# Side-chain replacements in a nanobody directed at a Stenotrophomonas response regulator

The target is a two-component system response regulator from Stenotrophomonas, or possibly one domain of it: MSTPIRVLLVEDQEDLRELLADVIQGAGAEVRTAETANAAMALLREGYRCDVLFSDIHMPGTLSGADLASYVQRTLPEATVILASGHPRFQLAPLPAGTLFLQKPFRLNQFMELIQPRA

The starting nanobody, numbered sequentially along its chain, is: QVQLVESGGGLVQPGGSLRLSCAASGSTLNNYLVGWYRQAPGEQRESVASMFRDVPLYYADSVKGRFTISRDNAKNTVALQMNSLKPEDTAVYYCHAERYSGSEYPDYWGQGTQVTVSS

Predicted complex (target, then binder):
Amino acid sequence: MSTPIRVLLVEDQEDLRELLADVIQGAGAEVRTAETANAAMALLREGYRCDVLFSDIHMPGTLSGADLASYVQRTLPEATVILASGHPRFQLAPLPAGTLFLQKPFRLNQFMELIQPRA
Amino acid sequence: QVQLVESGGGLVQPGGSLRLSCAASGSTLNNYLVGWYRQAPGEQRESVASMFRDVPLYYADSVKGRFTISRDNAKNTVALQMNSLKPEDTAVYYCHAERYSGSEYPDYWGQGTQVTVSS
């Protein structure tokens, strides 16, 4: 039997966060949300384990999505890490190696293709 | 199945205004993520604005403050009010709608409407 994948969704815009969480749950995955990278980091350091991290790069607070990506890649090497931005990738500082990038806005099928569980 | 038909494109002088409208048929857009994209000759299609429920989720930096996305659920339409038009806004504008439903993420595109801003 497979267990549902666990997604940590980090998004500061409330309506987008709610939409994406509903999409993830509708696909049969479990989702935990955070509004900032700082809040998400606290969850991870307290022992929350995810199969997928999806995070904005830039959010209010002292940490970025890139900080989350680096932490997850070190502590959860089997996890998929997806970083999102409203800016095209060429305008951003280099992303941590092995991360996937999704430019906002994205289509919902595009989003779920990166998250969709693989048995 | 949803069909989308755009209208309201045309030729306008710089500084002018146009209002694009997208009429949906076949289903209501209640739970659709809706938006407008544009494509200039030789360019890739780019997102201009998107909205979920009654909340705009995205505007391209190049159109912020000039364009406003809205929807009318009773008429089953999505609109894009374009003010202070510039020659660089010249493109074919496409209406887009997508939803999520379990593991399905159908999306639909209109045929497009030409907007030309002559210098």

All structures and binding effects described here are computed, and none has been measured.

1. The first round makes the replacement Phe52Tyr in the binder's CDR2, where the phenylalanine rests against target Leu19. Predicted binding is improved, and the variant becomes the incumbent, the design on which further replacements are made. Tyr52 keeps the same aromatic contact with the leucine, so the contacts alone do not explain the gain.

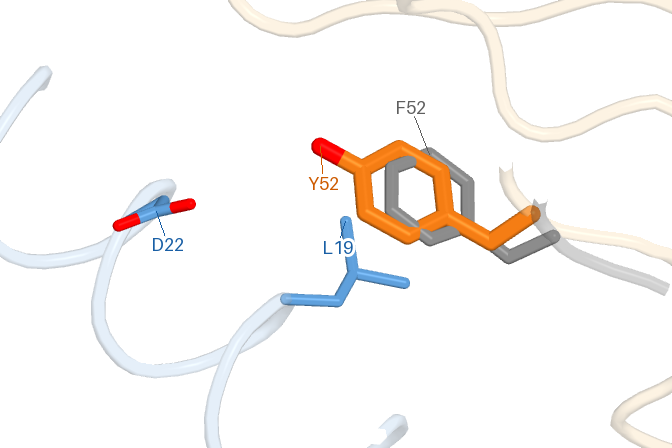
Phe52Tyr beside target Leu19 and Asp22, with the old side chain in gray, the new one in orange and target residues in blue. The close-ups each come from a single predicted structure, whose polar contacts are dashed; the discussion ignores those that don't recur across predictions.

2. Leu33Trp enlarges a CDR1 residue that lies against target Leu19 and Leu108. The variant ranks far worse and is discarded. No reliable bound arrangement emerges, plausibly because the indole is too bulky for the space beside the two target leucines.

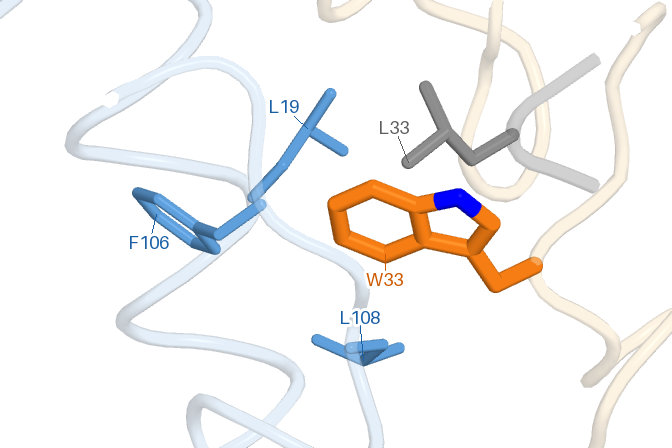
Leu33Trp with target Leu19, Phe106 and Leu108.

3. In CDR3, Glu98Gln alters a residue that contacts target Arg107 and Leu108 and hydrogen-bonds to the backbone of the latter. Predicted affinity decreases sharply, and Glu98 stays. The complex can no longer be modelled with confidence. Since glutamine is almost the same size, the likely loss is the negative charge, which suits both a backbone NH and a neighbouring arginine.

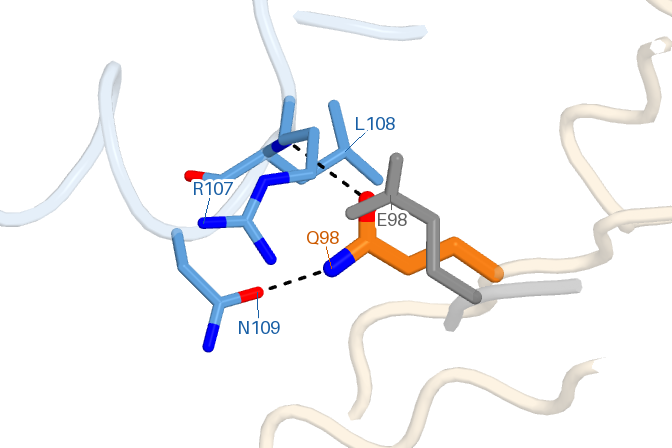
Glu98Gln with target Arg107, Leu108 and Asn109.

4. Glu98Leu+Gly102Asp+Tyr105Phe changes three CDR3 positions. In the incumbent, Glu98 engages target Arg107 and Leu108, Gly102 grazes target Gly26 and Ala27, and Tyr105 meets target Asn109 and Met112. The combination underperforms severely in silico and is dropped. Its placement on the target is uncertain. Removing the Glu98 carboxylate could suffice, given round 3, but the three effects cannot be separated.

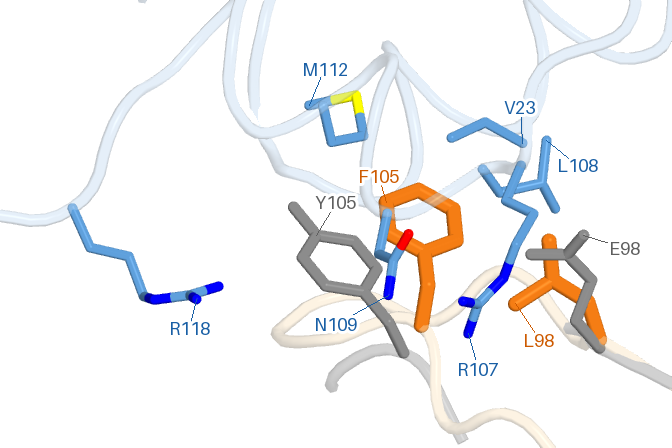
Tyr105Phe and Glu98Leu, laid onto the incumbent's pose, with target Arg107, Leu108, Asn109 and Met112.

5. Pro56Thr replaces a CDR2 proline that only brushes target Gln13. The design ranks worse, so the proline remains. Threonine makes the same marginal contact, which leaves the decline unexplained, although the proline ring may help to hold the loop in shape.

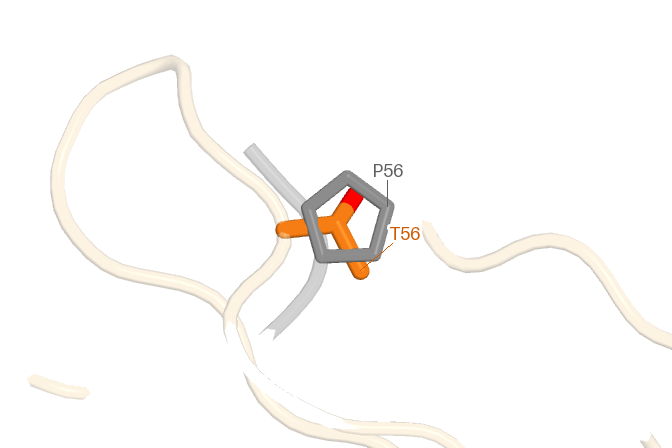
Pro56Thr, with no target residue near enough to be drawn.

6. Leu33Phe puts a phenyl ring where the binder's leucine touches target Leu19 and Leu108. Predicted binding is greatly reduced, and Leu33 is retained. As with tryptophan, no convincing complex forms in the model. Together the two results suggest a snug site that accepts a branched aliphatic side chain but not a larger, flat ring.

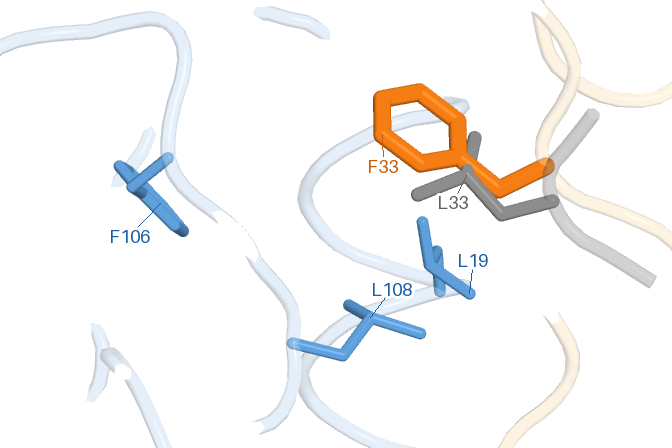
Leu33Phe with target Leu19, Phe106 and Leu108.

7. Tyr58Val+Gly102Pro alters the CDR2 tyrosine lying on target Pro105 and the CDR3 glycine that skims target Gly26 and Ala27. The pair ranks far worse and is set aside. No dependable binding mode is found. Valine may forfeit a favourable contact between ring and proline, or the new proline may distort CDR3; either could be responsible.

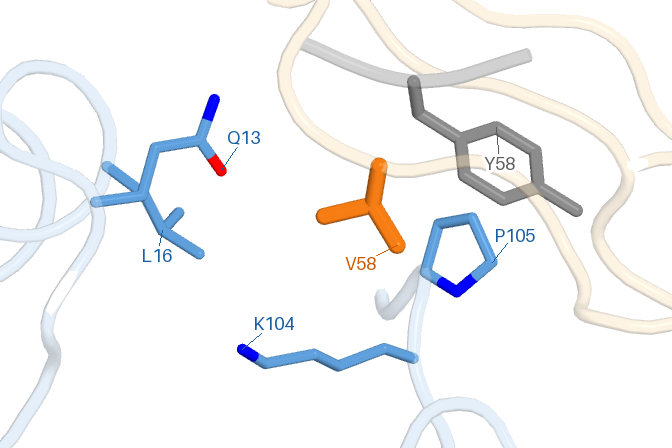
Tyr58Val with target Gln13, Leu16, Lys104 and Pro105.

8. This round tests Val55Ser+Tyr100Phe. Val55 in CDR2 sits against target Asp15, while Tyr100 in CDR3 contacts target Val23, Gly26 and Ala27 and hydrogen-bonds to the backbone of the last two. Predicted affinity increases, and both replacements are carried forward. Ser55 adds a hydrogen bond to target Asp15, Phe100 settles among target Leu19, Asp22, Val23 and Leu108, and binder Arg53 gains a salt bridge to target Asp22. Serine probably suits the carboxylate better, and a ring without its hydroxyl may be freer to enter the hydrophobic patch, but neither replacement can be credited alone.

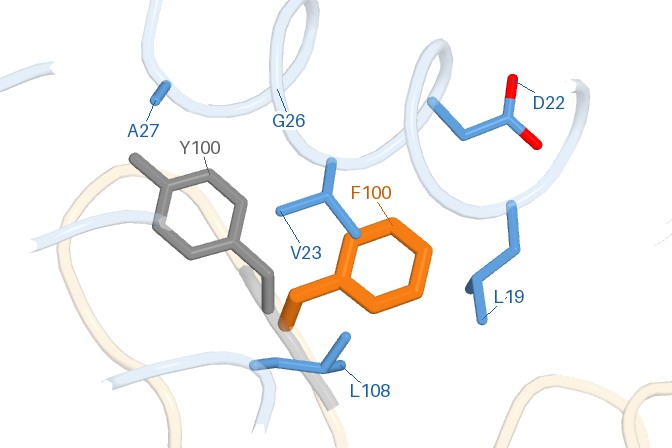
Tyr100Phe with target Leu19, Asp22, Val23, Gly26, Ala27 and Leu108.

9. Tyr105Phe, now made by itself, removes the hydroxyl from the CDR3 ring that meets target Asn109 and Met112. The variant outperforms the incumbent in silico and takes its place. Phe105 keeps both contacts and also reaches target Val23 and Leu108. The added nonpolar contact may account for the gain, at least with the loop in its present form.

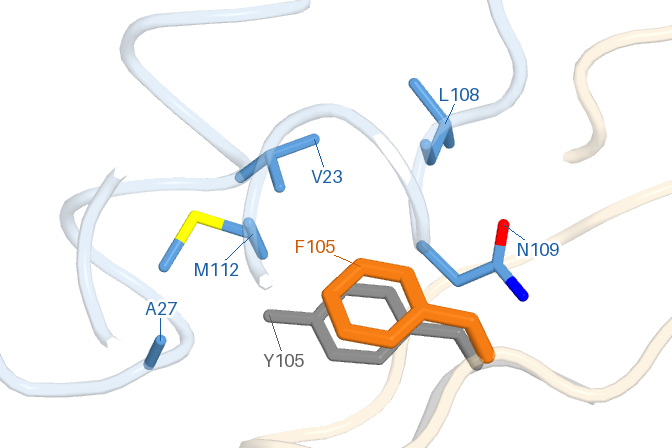
Tyr105Phe with target Val23, Leu108, Asn109 and Met112.

10. Leu57Glu+Gly102Ala changes the CDR2 leucine covering target Asp15 and Leu16, along with the binder glycine next to target Gly26 and Ala27. A steep decrease in predicted affinity follows, and neither is kept. The binder cannot be placed reliably. Glutamate may be repelled by target Asp15, though even a methyl group at binder position 102 could also contribute.

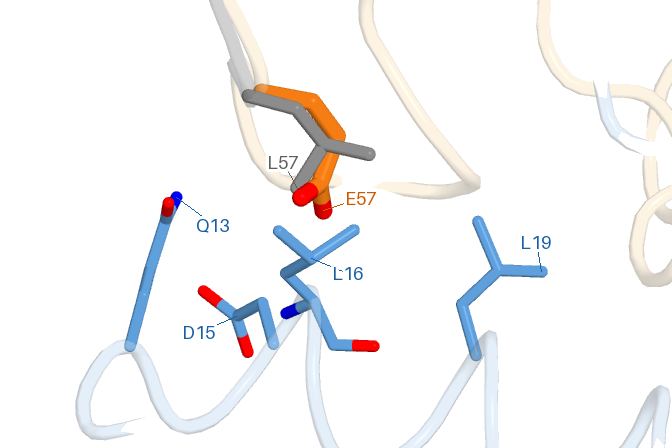
Leu57Glu, laid onto the incumbent's pose, with target Gln13, Asp15, Leu16 and Leu19.

11. Ser55Phe exchanges the binder serine that hydrogen-bonds to target Asp15 for an aromatic residue. Predicted binding is reduced, leaving the incumbent in place. Phe55 still touches the aspartate but cannot donate a hydrogen bond, which supports the inference that a small polar side chain suits this position.

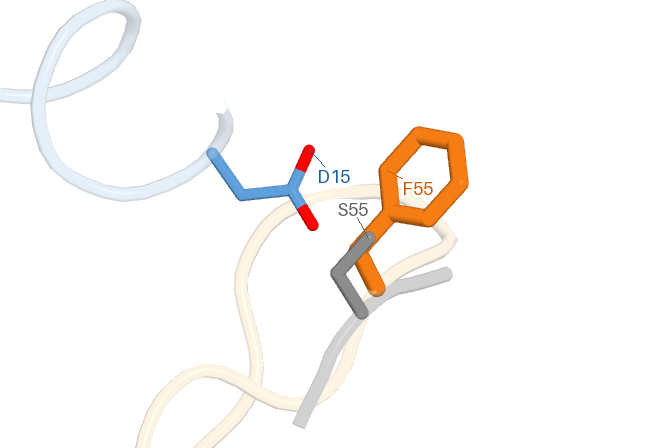
Ser55Phe with target Asp15.

12. Ser103Arg lengthens a CDR3 residue that hydrogen-bonds to target Arg118. The design ranks better and becomes the incumbent. Arg103 forms a salt bridge with target Glu113, hydrogen-bonds to the backbone of target Gln116, and lies along target Ala27 and Arg118, bonding to the latter through its own backbone. These interactions apparently outweigh the cost of bringing two positive charges close together.

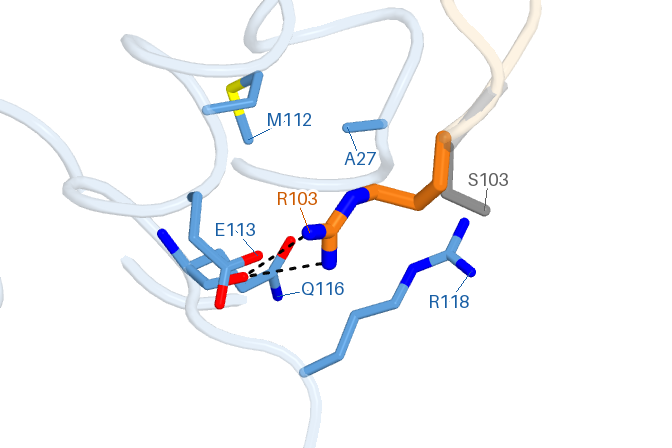
Ser103Arg with target Ala27, Glu113, Gln116 and Arg118.

13. Leu57Thr+Tyr58Phe alters adjacent CDR2 residues, the first touching target Asp15 and Leu16 and the second target Pro105. The variant underperforms in silico and is not adopted. Phe58 preserves the proline contact. Thr57 stays on target Asp15 and gains a backbone hydrogen bond to target Gln13, but loses target Leu16, while binder Tyr52 gains a hydrogen bond to target Asp22. The lost hydrophobic contact may matter more than the new bonds, although the missing Tyr58 hydroxyl cannot be excluded.

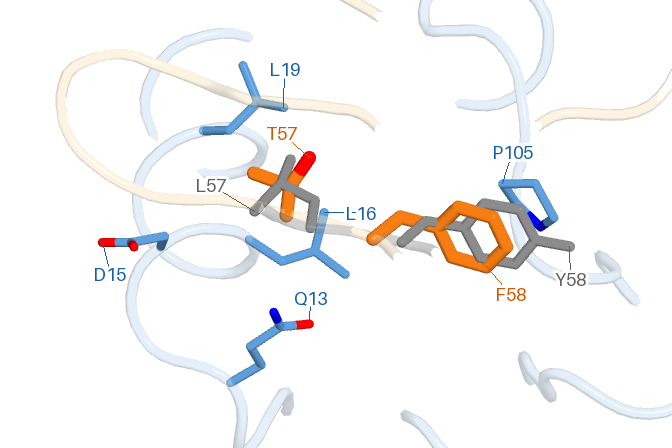
Leu57Thr+Tyr58Phe with target Gln13, Asp15, Leu16 and Pro105.

14. Phe105Tyr restores the hydroxyl to the binder ring that now contacts target Val23, Leu108, Asn109 and Met112. Predicted binding is essentially unchanged, and the incumbent keeps Phe105. Tyrosine gives up target Val23 but holds the others. The advantage of phenylalanine in round 9 thus seems to depend on its surroundings, which now include binder Arg103.

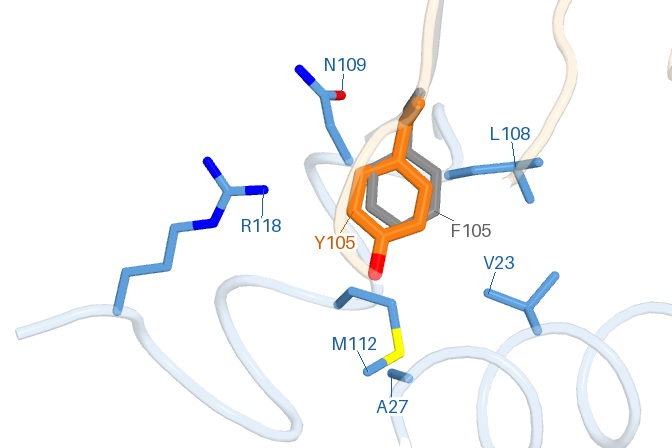
Phe105Tyr with target Val23, Leu108, Asn109 and Met112.

15. Ser101Arg introduces a charge at a CDR3 position with no persistent target contact. The variant ranks about the same and is not carried forward. Arginine finds no steady partner either, presumably because it faces solvent.

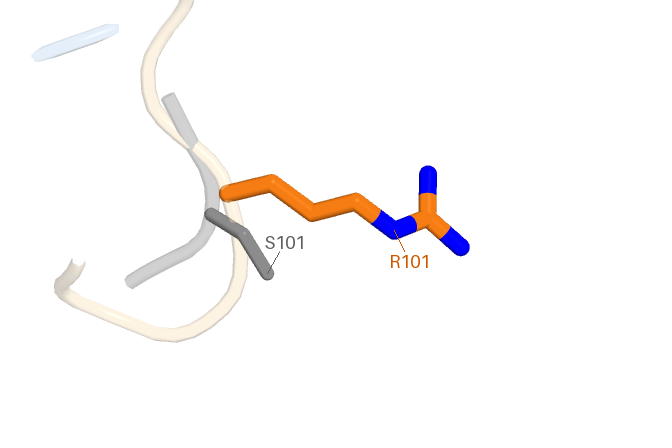
Ser101Arg, with no target residue close enough to appear.

16. Gly102Leu adds a side chain where the binder passes lightly over target Gly26 and Ala27. Predicted affinity decreases greatly, so glycine stays. Leu102 makes only a glancing contact with target Gly26, and neighbouring binder Arg103 loses its hold on target Gln116 and Arg118. Glycine's small size or backbone freedom probably lets the loop sit against the target, which would also fit the earlier combinations containing aspartate, proline or alanine here.

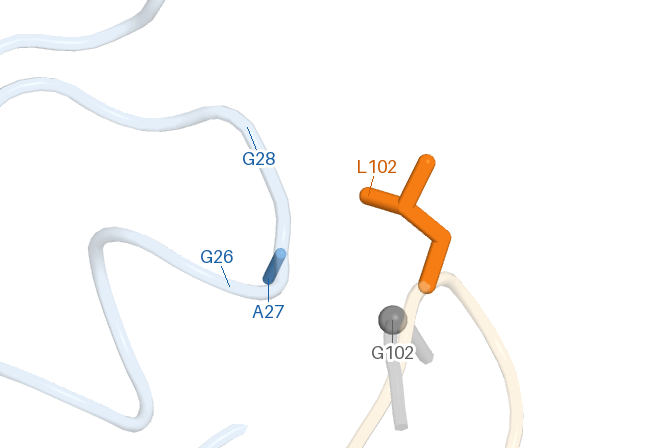
Gly102Leu with target Gly26, Ala27 and Gly28.

17. Leu57Asn+Glu98Met replaces the binder leucine on target Asp15 and Leu16, together with the binder glutamate that now forms a salt bridge with target Arg107 and still bonds to the backbone of target Leu108. The design ranks far worse, and the incumbent stands. The model yields no trustworthy complex, as with every other removal of this carboxylate, though the asparagine's share in the loss is unknown.

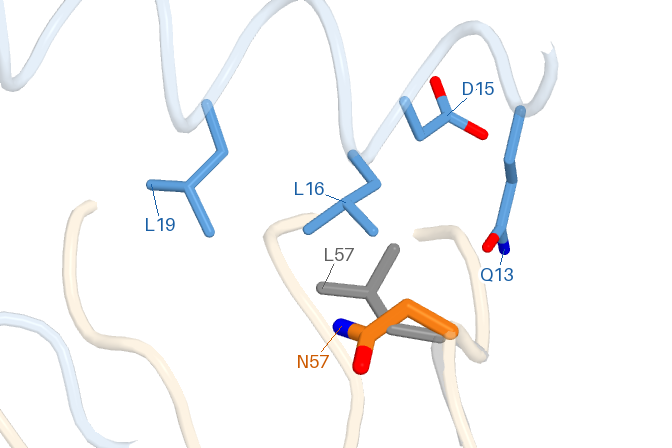
Leu57Asn, laid onto the incumbent's pose, with target Gln13, Asp15, Leu16 and Leu19.

18. Thr28Ser+Phe105Tyr+Pro106Ser spans CDR1 and CDR3. Binder Thr28 and Pro106 have no lasting target contact, whereas Phe105 touches target Val23, Leu108, Asn109 and Met112. Predicted binding is improved, and all three replacements are kept. Neither serine engages the target steadily. Tyr105 contacts target Leu108 and Asn109 and hydrogen-bonds to target Arg107. Binder Phe100 shifts from target Leu19 and Asp22 to target Asn109 and Met112, and binder Leu57 gains a backbone hydrogen bond to target Gln13. Because Phe105Tyr alone is neutral in round 14, the gain seems to need at least one serine; removing the proline may let CDR3 resettle.

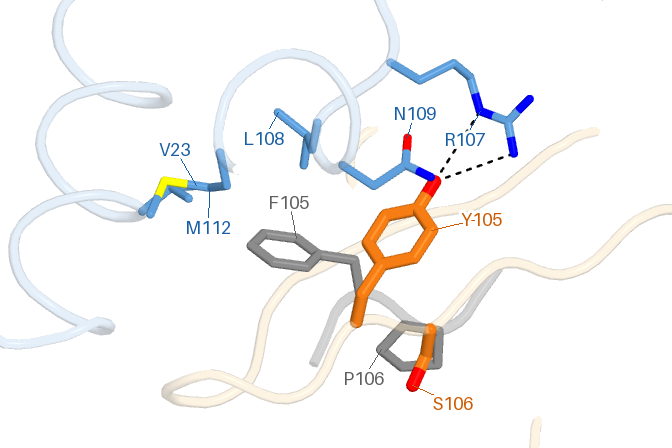
Phe105Tyr and Pro106Ser with target Val23, Arg107, Leu108, Asn109 and Met112.

The best design overall is that of round 18, which ranks far better than the start and has a confidently predicted interface. It carries Thr28Ser+Phe52Tyr+Val55Ser+Tyr100Phe+Ser103Arg+Pro106Ser, with position 105 back at its original tyrosine.

Its sequence is: QVQLVESGGGLVQPGGSLRLSCAASGSSLNNYLVGWYRQAPGEQRESVASMYRDSPLYYADSVKGRFTISRDNAKNTVALQMNSLKPEDTAVYYCHAERFSGREYSDYWGQGTQVTVSS

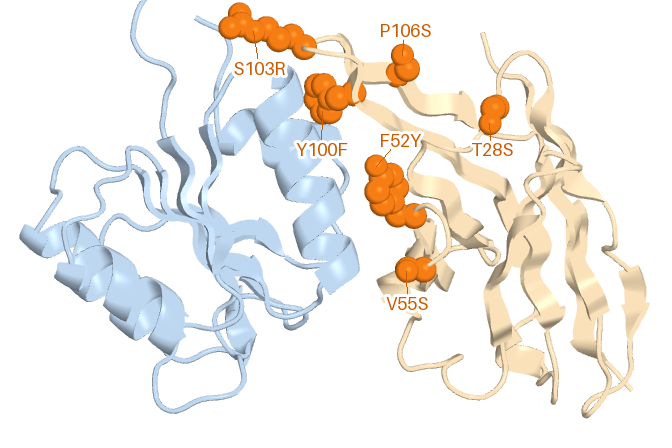
The final complex, with the target in pale blue, the binder in pale orange and the side chains that differ from the start as orange spheres.

The predictions favour a binder that covers the target's hydrophobic patch of Leu19, Val23, Leu108 and Met112 with side chains of suitable size. On the binder, this means leucine at 33, tyrosine at 52 and aromatic rings at 100 and 105. Phenylalanine at 100 is supported only jointly with Ser55, and the choice between phenylalanine and tyrosine at 105 appears to depend on the surrounding loop. Binder Leu57 and Tyr58 extend the nonpolar contact to target Leu16 and Pro105 and seem worth retaining, although neither is tested alone.

Around this patch, the predictions favour matched polar partners. The clearest is binder Glu98, which pairs with target Arg107 and the backbone of target Leu108, while binder His96, Tyr105 and Asp107 engage the same arginine. A small hydrogen-bond donor at binder position 55 suits target Asp15, and binder Arg53 complements target Asp22. Arginine is preferred to serine at binder position 103, where it finally contacts target Ala27 and Arg118 without the earlier salt bridge to target Glu113.

The changes to avoid, on these predictions, are aromatic bulk at binder positions 33 and 55, loss of the charge at 98, and replacement of Gly102 or Pro56, two residues that hardly meet the target but probably shape the loops that do.